Mutating an antibody Fv against plant diphthamide biosynthesis protein 3

The site on diphthamide biosynthesis protein 3 from green plants posed a mixed chemical problem. Its strands and loops placed nonpolar proline, cysteine and leucine side chains beside tyrosines, serines and acidic residues, so a binder had to cover hydrophobic surface without stranding polar groups. All structures and binding effects were computed, and none was measured.

Target: MSYDEVEIEDMEWSEELQAFTYPCPCGDLFQITKEELCLGEEIARCPSCSLFITVVYNPEDFAADPTPDPNSRKKPSPVAVA

Starting Fv: VH: QVQLQESGPGLVKPSETLSLTCTVSGGSISSSDDSWGWIRQPPGKGLEWIGSIDHLDIAFYNPSLKSRVTISVDTSKNQFSLKMNSMTAADTAVYYCARLRERIIEGGEYRRVAGFDYWGQGTLVTVSS VL: QSALTQPPSVSGAPGQRVAISCTGSSAKVGAGFPVHWYQQLPRTAPKLLIYGNDYRASGVPDRFSGSQSGTSASLVITGLQPEDEADYFCQSFDVEEIMEVFGTGTKVTVL

This is the structural model for those sequences.
Amino acid sequence: MSYDEVEIEDMEWSEELQAFTYPCPCGDLFQITKEELCLGEEIARCPSCSLFITVVYNPEDFAADPTPDPNSRKKPSPVAVA
Amino acid sequence: QVQLQESGPGLVKPSETLSLTCTVSGGSISSSDDSWGWIRQPPGKGLEWIGSIDHLDIAFYNPSLKSRVTISVDTSKNQFSLKMNSMTAADTAVYYCARLRERIIEGGEYRRVAGFDYWGQGTLVTVSS
Amino acid sequence: QSALTQPPSVSGAPGQRVAISCTGSSAKVGAGFPVHWYQQLPRTAPKLLIYGNDYRASGVPDRFSGSQSGTSASLVITGLQPEDEADYFCQSFDVEEIMEVFGTGTKVTVL
Repeated sequence: MSYDEVEIEDMEWSEELQAFTYPCPCGDLFQITKEELCLGEEIARCPSCSLFITVVYNPEDFAADPTPDPNSRKKPSPVAVA
Repeated sequence: QVQLQESGPGLVKPSETLSLTCTVSGGSISSSDDSWGWIRQPPGKGLEWIGSIDHLDIAFYNPSLKSRVTISVDTSKNQFSLKMNSMTAADTAVYYCARLRERIIEGGEYRRVAGFDYWGQGTLVTVSS
Repeated sequence: QSALTQPPSVSGAPGQRVAISCTGSSAKVGAGFPVHWYQQLPRTAPKLLIYGNDYRASGVPDRFSGSQSGTSASLVITGLQPEDEADYFCQSFDVEEIMEVFGTGTKVTVL
């Protein structure tokens, strides 16, 4: 389904786009915004074609305001979102 | 303005490896907005994309050529290169390097459209014994 | 199929309108992928003419226009001039083969 799975550490941050980017074979960039990552999104889409990649990252690195419910699930040590 | 120039041998023997270099001036190959491509054109025929590479050394190849093609980038020289193994007479063509524009921003609206907006002048490579 | 289909040639008198079609499978045209157009004058490199289906590259006269609908794209030249005599290629991205593809080329002749 996805074209590739990419670790977020292999993506490049774009200040202009406010997004992590990765090259698309069509010549554009797969993009996923910091806001999307904060909402738990895992898909970076190409704006010029229908290809997409799965972004592999720790969701807790981007949790904007985590309020863990100890009754619903167990979390490893959460990473504060700056 | 961005200028591209191909360099390399114009004559290659059958079964040997073609090695071409494209030198970019008036711009940087380190830009994340662009990738850099090789396209060839046999005499009197159409254009065929060989492959492209970005500033992160991530390359994409025409599947029909992939087994014998390598594209690489040297950011310190602002160059990218093509190697094509096992050359035959069918590989005789003009070889172009070109910039694939990944993003164009116009009037506050982002355009994600890519096209080959700057081309080298081309170099004829003849495969002959 | 690794090429987009174009008519081999079209012709027109000066001042007339010519149109060049570019067709392919739904994986090449009509899946939302932009079509680009290039002009190649004799013994020169191709030059970007139209990008993103319908945007003119810098310095391209407004008598050149592009469009895309369904599985077809079109380049239209109005007010045809002798210097428009050239080969024209469309180009898009094939999402099934994951490659850039060019059209077969159209020679425009000014009569």

Numbering ran sequentially along each chain. Binder residues are marked VH or VL, and unmarked residues are the target's. Each mutant was made from, and compared with, the best design so far, called the incumbent.

1. With VH F to V at position 60, VL I to W at position 98 and VL E to D at position 100, predicted affinity fell. VH F60 had covered Y3, P23, C24 and P25, VL I98 had met Y3 and P25, and VL E100 had touched C26. The mutant could not be placed reliably, but valine probably covered less than the ring had.

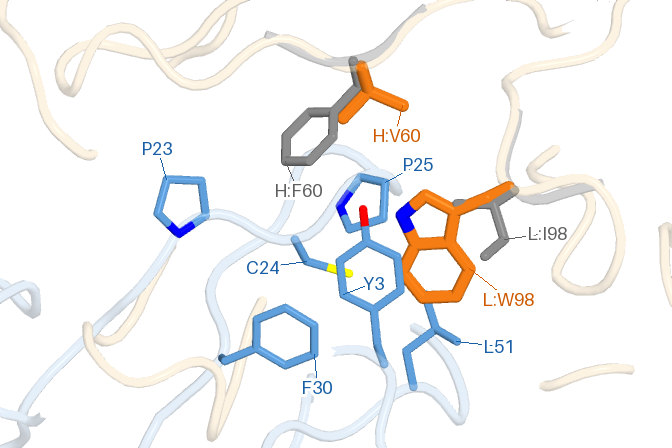
VL I98W and VH F60V overlaid on the incumbent's pose near Y3, P23 and P25, with old side chains gray, new ones orange and target residues blue. In every panel, a dashed line is a polar contact in that particular model; a bond that most other predictions lack is treated as absent in the text.

2. VH R to K at position 103 with VL F to L at position 93 ranked lower. The arginine had formed a salt bridge with E16, and the phenylalanine had rested against P25, C26, C49 and L51. No dependable structure emerged, though conserving charge and hydrophobicity was apparently insufficient.

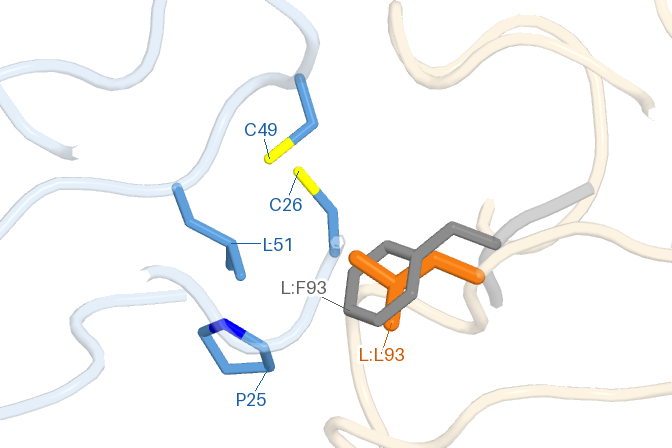
VL F93L beside P25, C26, C49 and L51.

3. A mutant combining VH I to L at position 58, VH F to W at position 60 and VL F to W at position 93 was predicted to bind worse. VH I58 had contacted Y22 and P23. Two larger rings may have crowded P25, although the geometry was uncertain.

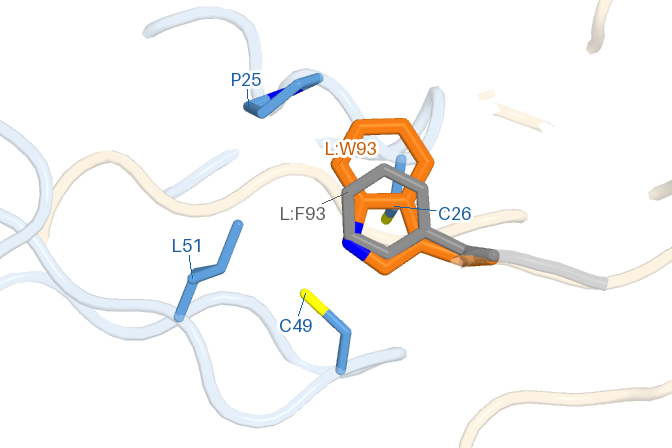
VL F93W superposed near P25, C26, C49 and L51.

4. VH L to D at position 100 and VH R to P at position 103 lowered predicted affinity sharply. No reliable pose resulted. Aspartate brought charge where leucine had met G27, close to acidic D28, while proline could not pair with E16 and may have distorted CDR-H3.

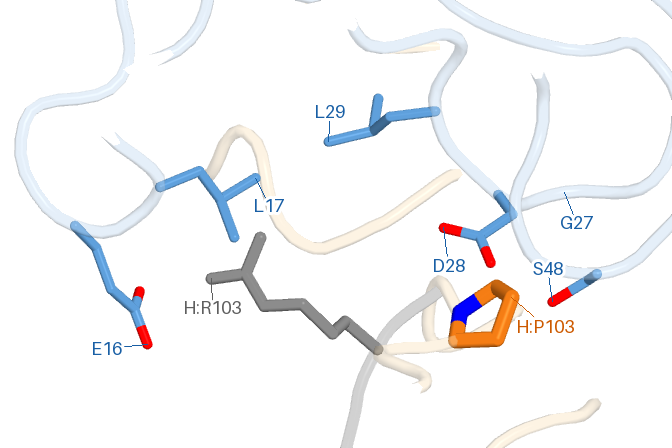
VH R103P overlaid near E16, L17 and D28.

5. VH A to T at position 114 plus VL I to V at position 98 ranked lower. The alanine had only grazed C26. Valine perhaps covered Y3 and P25 less fully, but the model was too uncertain to tell.

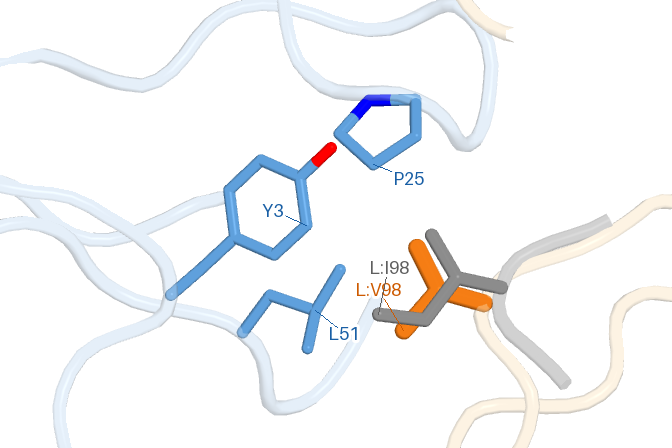
VL I98V with Y3, P25 and L51.

6. After VH F to M at position 60 and VH R to K at position 103, predicted affinity fell steeply. The binding mode was unresolved. Flexible methionine may have been a poor substitute for a flat ring over Y3 and P23 through P25.

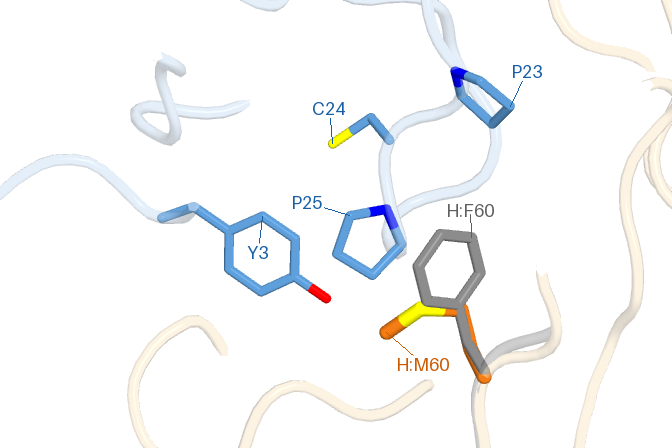
VH F60M superposed near Y3, P23, C24 and P25.

7. With VL F to P at position 33 and VL V to E at position 95, predicted affinity rose, and this mutant became the incumbent. Proline kept the contact with C49. Where valine had touched L51, glutamate lay against C49 and S50 and hydrogen-bonded to the backbone and side chain of S50. Those bonds plausibly outweighed the fading contact between VL E100 and C26, although neither mutation was tested alone.

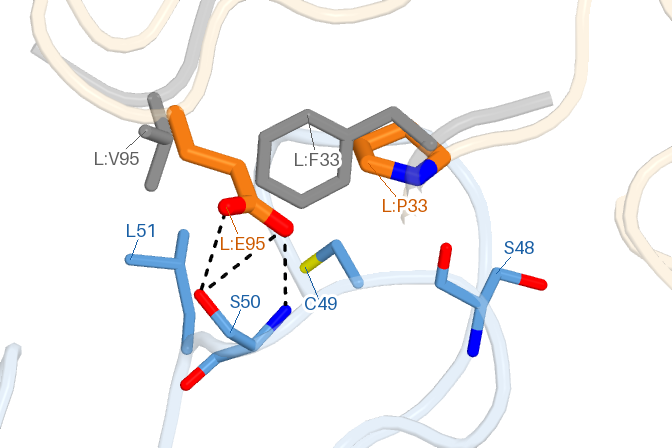
VL V95E and VL F33P beside S48, C49, S50 and L51.

8. VH R to G at position 103 with VL F to V at position 93 ranked far lower and gave no trustworthy pose. Glycine could not bridge to E16, and valine was probably too short to span P25, C26, C49 and L51.

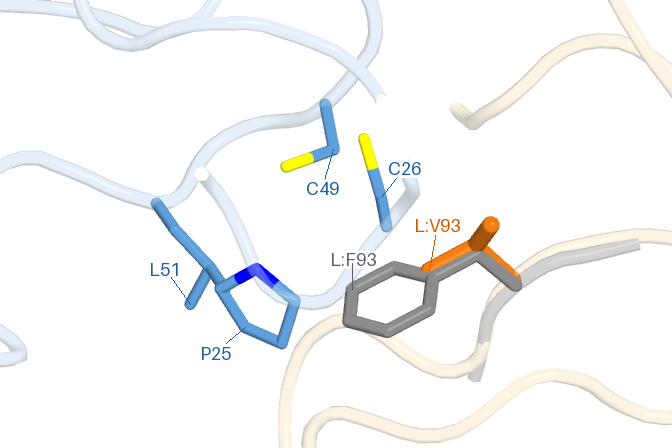
VL F93V overlaid near P25, C26, C49 and L51.

9. Together, VH S to I at position 35, VH I to L at position 58 and VL P to G at position 33 lowered predicted affinity. VH I35 firmed up a marginal contact with G27, and VH L58 retained Y22 and P23. VL G33, however, left C49 and merely brushed S48, possibly loosening its loop.

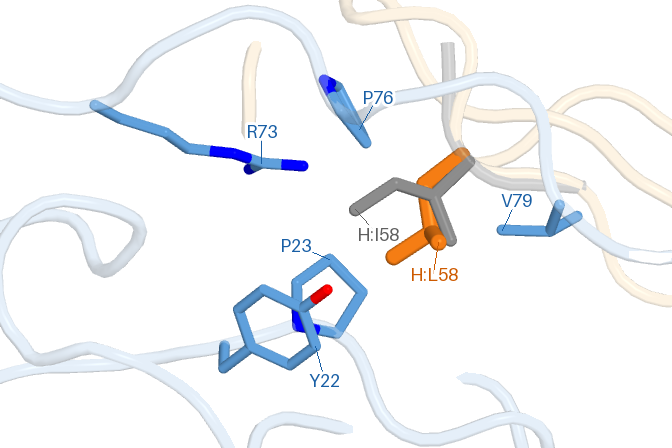
VH I58L near Y22 and P23, with the old binder superposed on the new pose.

10. The mutant carrying VH F to M at position 60 and VH R to I at position 103 was predicted to bind far worse. It lacked both the ring over P23 through P25 and the charge facing E16, and its placement was unreliable.

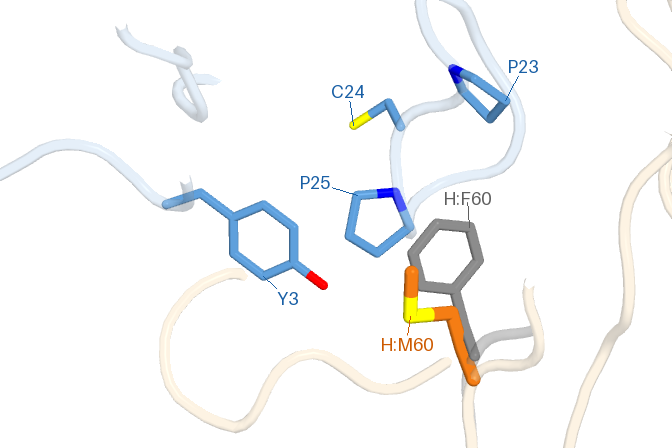
VH F60M with Y3, P23, C24 and P25.

11. VH I to V at position 58, VL E to S at position 96 and VL E to Q at position 100 together ranked higher and were kept. VH V58 still met Y22 and P23, and VL position 96 made no lasting contact before or after. VL E100 had skimmed P25 through G27, whereas glutamine hydrogen-bonded to the backbone of P25 and C26. An amide can donate such bonds and a carboxylate cannot, which may have helped, as may shedding negative charge against an acidic target. E16 lost both its salt bridge with VH R103 and its repulsive approach to VH D33, and VL I98 lost a contact with L51.

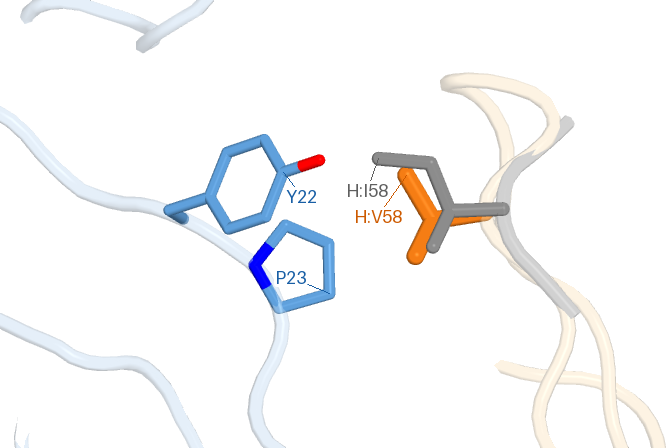
VH I58V near Y22 and P23, with the old binder superposed on the new pose.

12. VH S to L at position 32 and VL F to T at position 93 cut predicted affinity greatly. The serine had scarcely reached E12. No firm pose was found, but small, polar threonine seemed ill suited to the nonpolar patch around P25 and L51.

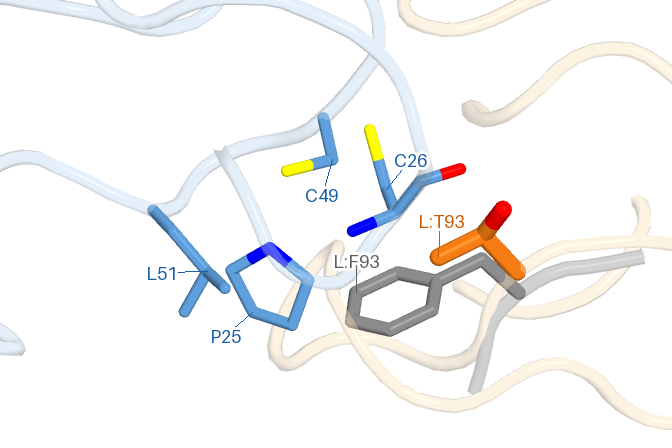
VL F93T overlaid near P25, C26, C49 and L51.

13. VL F to V at position 93 with VL I to F at position 98 ranked far lower. Both original residues had touched P25. A ring at VL position 98 apparently could not replace the one removed, though the structure remained uncertain.

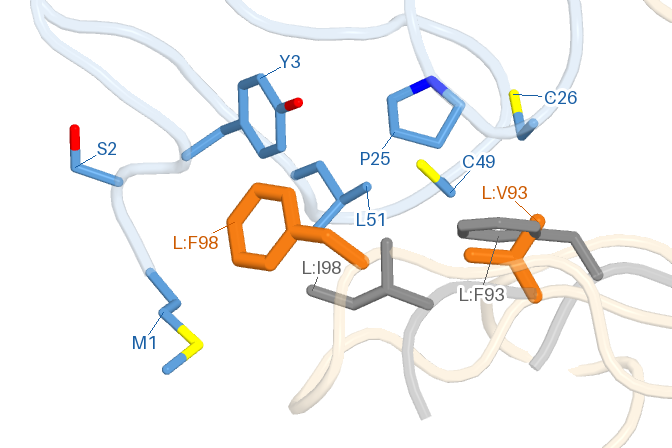
VL I98F and VL F93V near Y3, P25, C26 and L51.

14. With VH Y to K at position 110 and VL F to I at position 93, predicted affinity dropped sharply. The tyrosine had hydrogen-bonded to D28 and leaned on P47, whereas lysine found no stable partner. VL I93 kept P25 and C26 but lost C49 and L51. VL P33 and VL E95 also left C49, and VH H55 stopped packing against E12. New contacts of VL P34 with S48 and VL E95 with L51 evidently did not compensate.

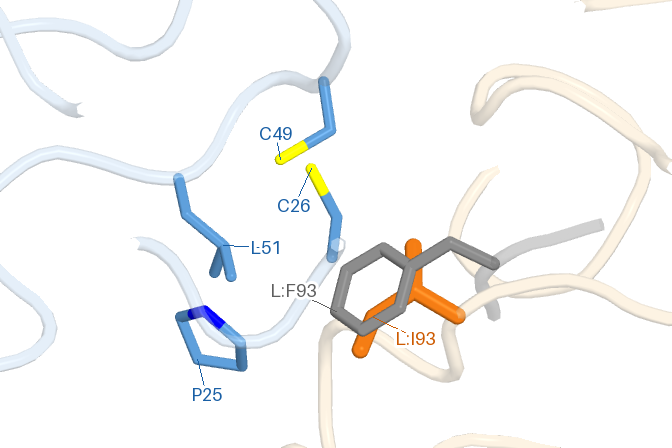
VL F93I beside P25, C26, C49 and L51.

15. The mutant with VH L to A at position 100 and VL G to T at position 32 was predicted to bind better and became the incumbent. Alanine gave up leucine's contact with G27, and threonine, like glycine, only grazed S48. The pose shifted: VH R111 reached P47, and VH R112 hydrogen-bonded to the G27 backbone and, through its own backbone, to D28. Packing was lost between VH H55 and E12, VH E102 and G27, and VL P33 and C49. The benefit seemed indirect, perhaps because CDR-H3 had room to resettle.

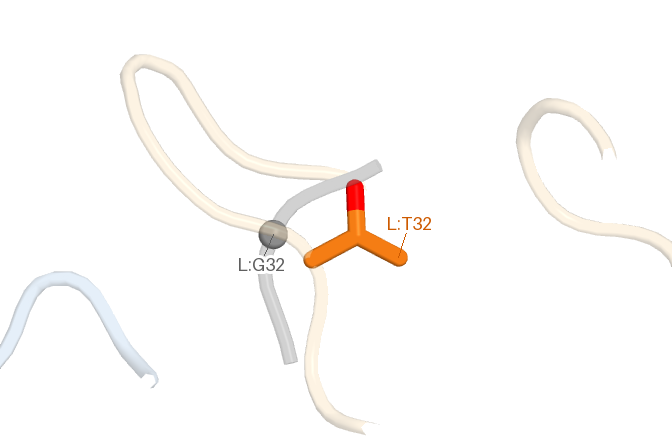
VL G32T, with no target residue near enough to draw.

16. VH R to L at position 112 with VL F to L at position 93 ranked far lower. The arginine had lain along G27, D28 and L29, and a leucine side chain could not reproduce its hydrogen bond to G27. The VL ring was also gone, and no credible pose emerged.

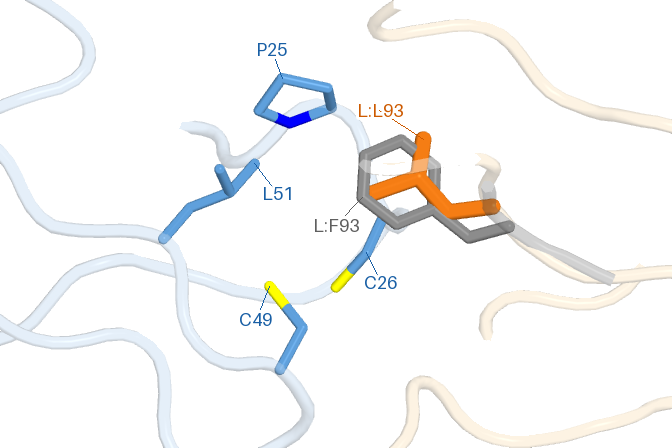
VL F93L with P25, C26, C49 and L51.

17. Combining VH F to Y at position 60, VL F to W at position 93 and VL I to K at position 98 lowered predicted affinity steeply. Both rings kept their partners, and tyrosine added a hydrogen bond to the P23 backbone. Lysine held Y3 but lost P25, and VH R112 lost its bond to G27. Charge beside nonpolar surface may have been costly, but the contacts only partly explained so large a fall.

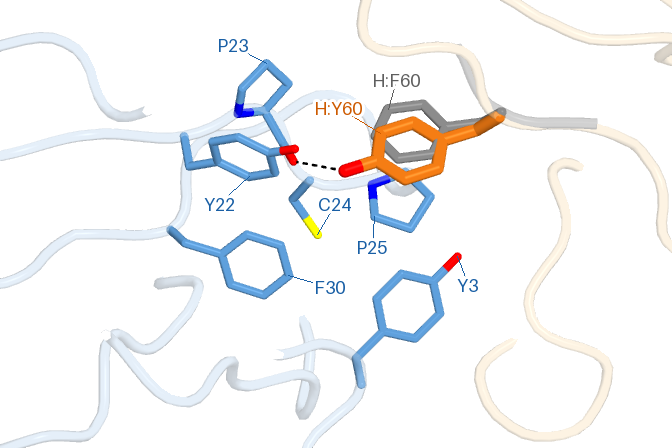
VH F60Y near Y3, P23, C24 and P25.

18. VH I to V at position 29 plus VH A to M at position 114 ranked lower. Neither new residue held a target contact, although the alanine had brushed C26 and G27. The pose moved, bringing VH L56 onto P23, while VH R111 left P47 and VH R112 lost L29 and its backbone bond to D28. This suggested an indirect disturbance of CDR-H3.

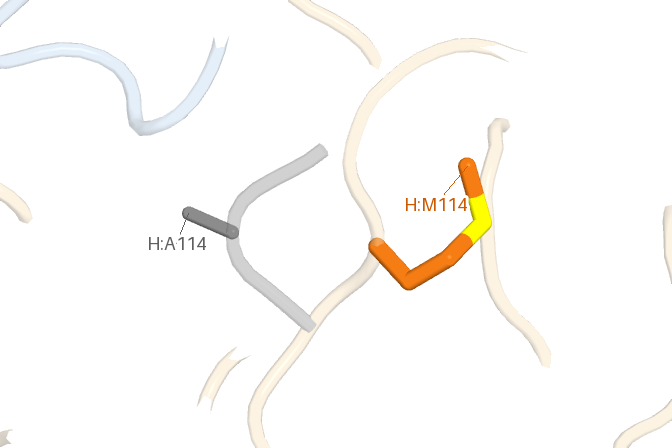
VH A114M, with the old binder superposed on the new pose and no target residue within drawing range.

Mutant 15 was the best design overall and ranked far above the start, with a confidently predicted interface. It carried VH I58V and L100A, and VL G32T, F33P, V95E, E96S and E100Q.

Final Fv: VH: QVQLQESGPGLVKPSETLSLTCTVSGGSISSSDDSWGWIRQPPGKGLEWIGSIDHLDVAFYNPSLKSRVTISVDTSKNQFSLKMNSMTAADTAVYYCARARERIIEGGEYRRVAGFDYWGQGTLVTVSS VL: QSALTQPPSVSGAPGQRVAISCTGSSAKVGATPPVHWYQQLPRTAPKLLIYGNDYRASGVPDRFSGSQSGTSASLVITGLQPEDEADYFCQSFDESEIMQVFGTGTKVTVL

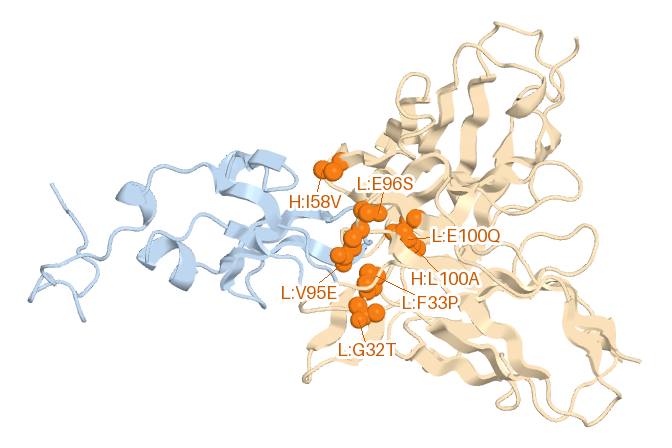
The final complex, with the target pale blue, the binder pale orange and side chains differing from the start as orange spheres.

Because mutations always came in groups, preferences at single positions remained inferences. The predictions favored a nonpolar core around P25, with phenylalanine at VH 60 and VL 93 and isoleucine at VL 98, flanked by VH L56 and VH V58 near Y22. Around it they favored well-matched hydrogen bonds: VL E95 with S50, the amide of VL Q100 with the backbone of P25 and C26, VH R112 with G27 and D28, VH R111 with the P47 backbone, and VH H55 with E12. Alanine sufficed at VH 100 and VH 114, and the E16 salt bridge appeared dispensable. The predictions disfavored every mutant that replaced either core phenylalanine or VL I98, whether with a smaller, larger or more polar side chain, as well as those that pulled VH R112 from its partners.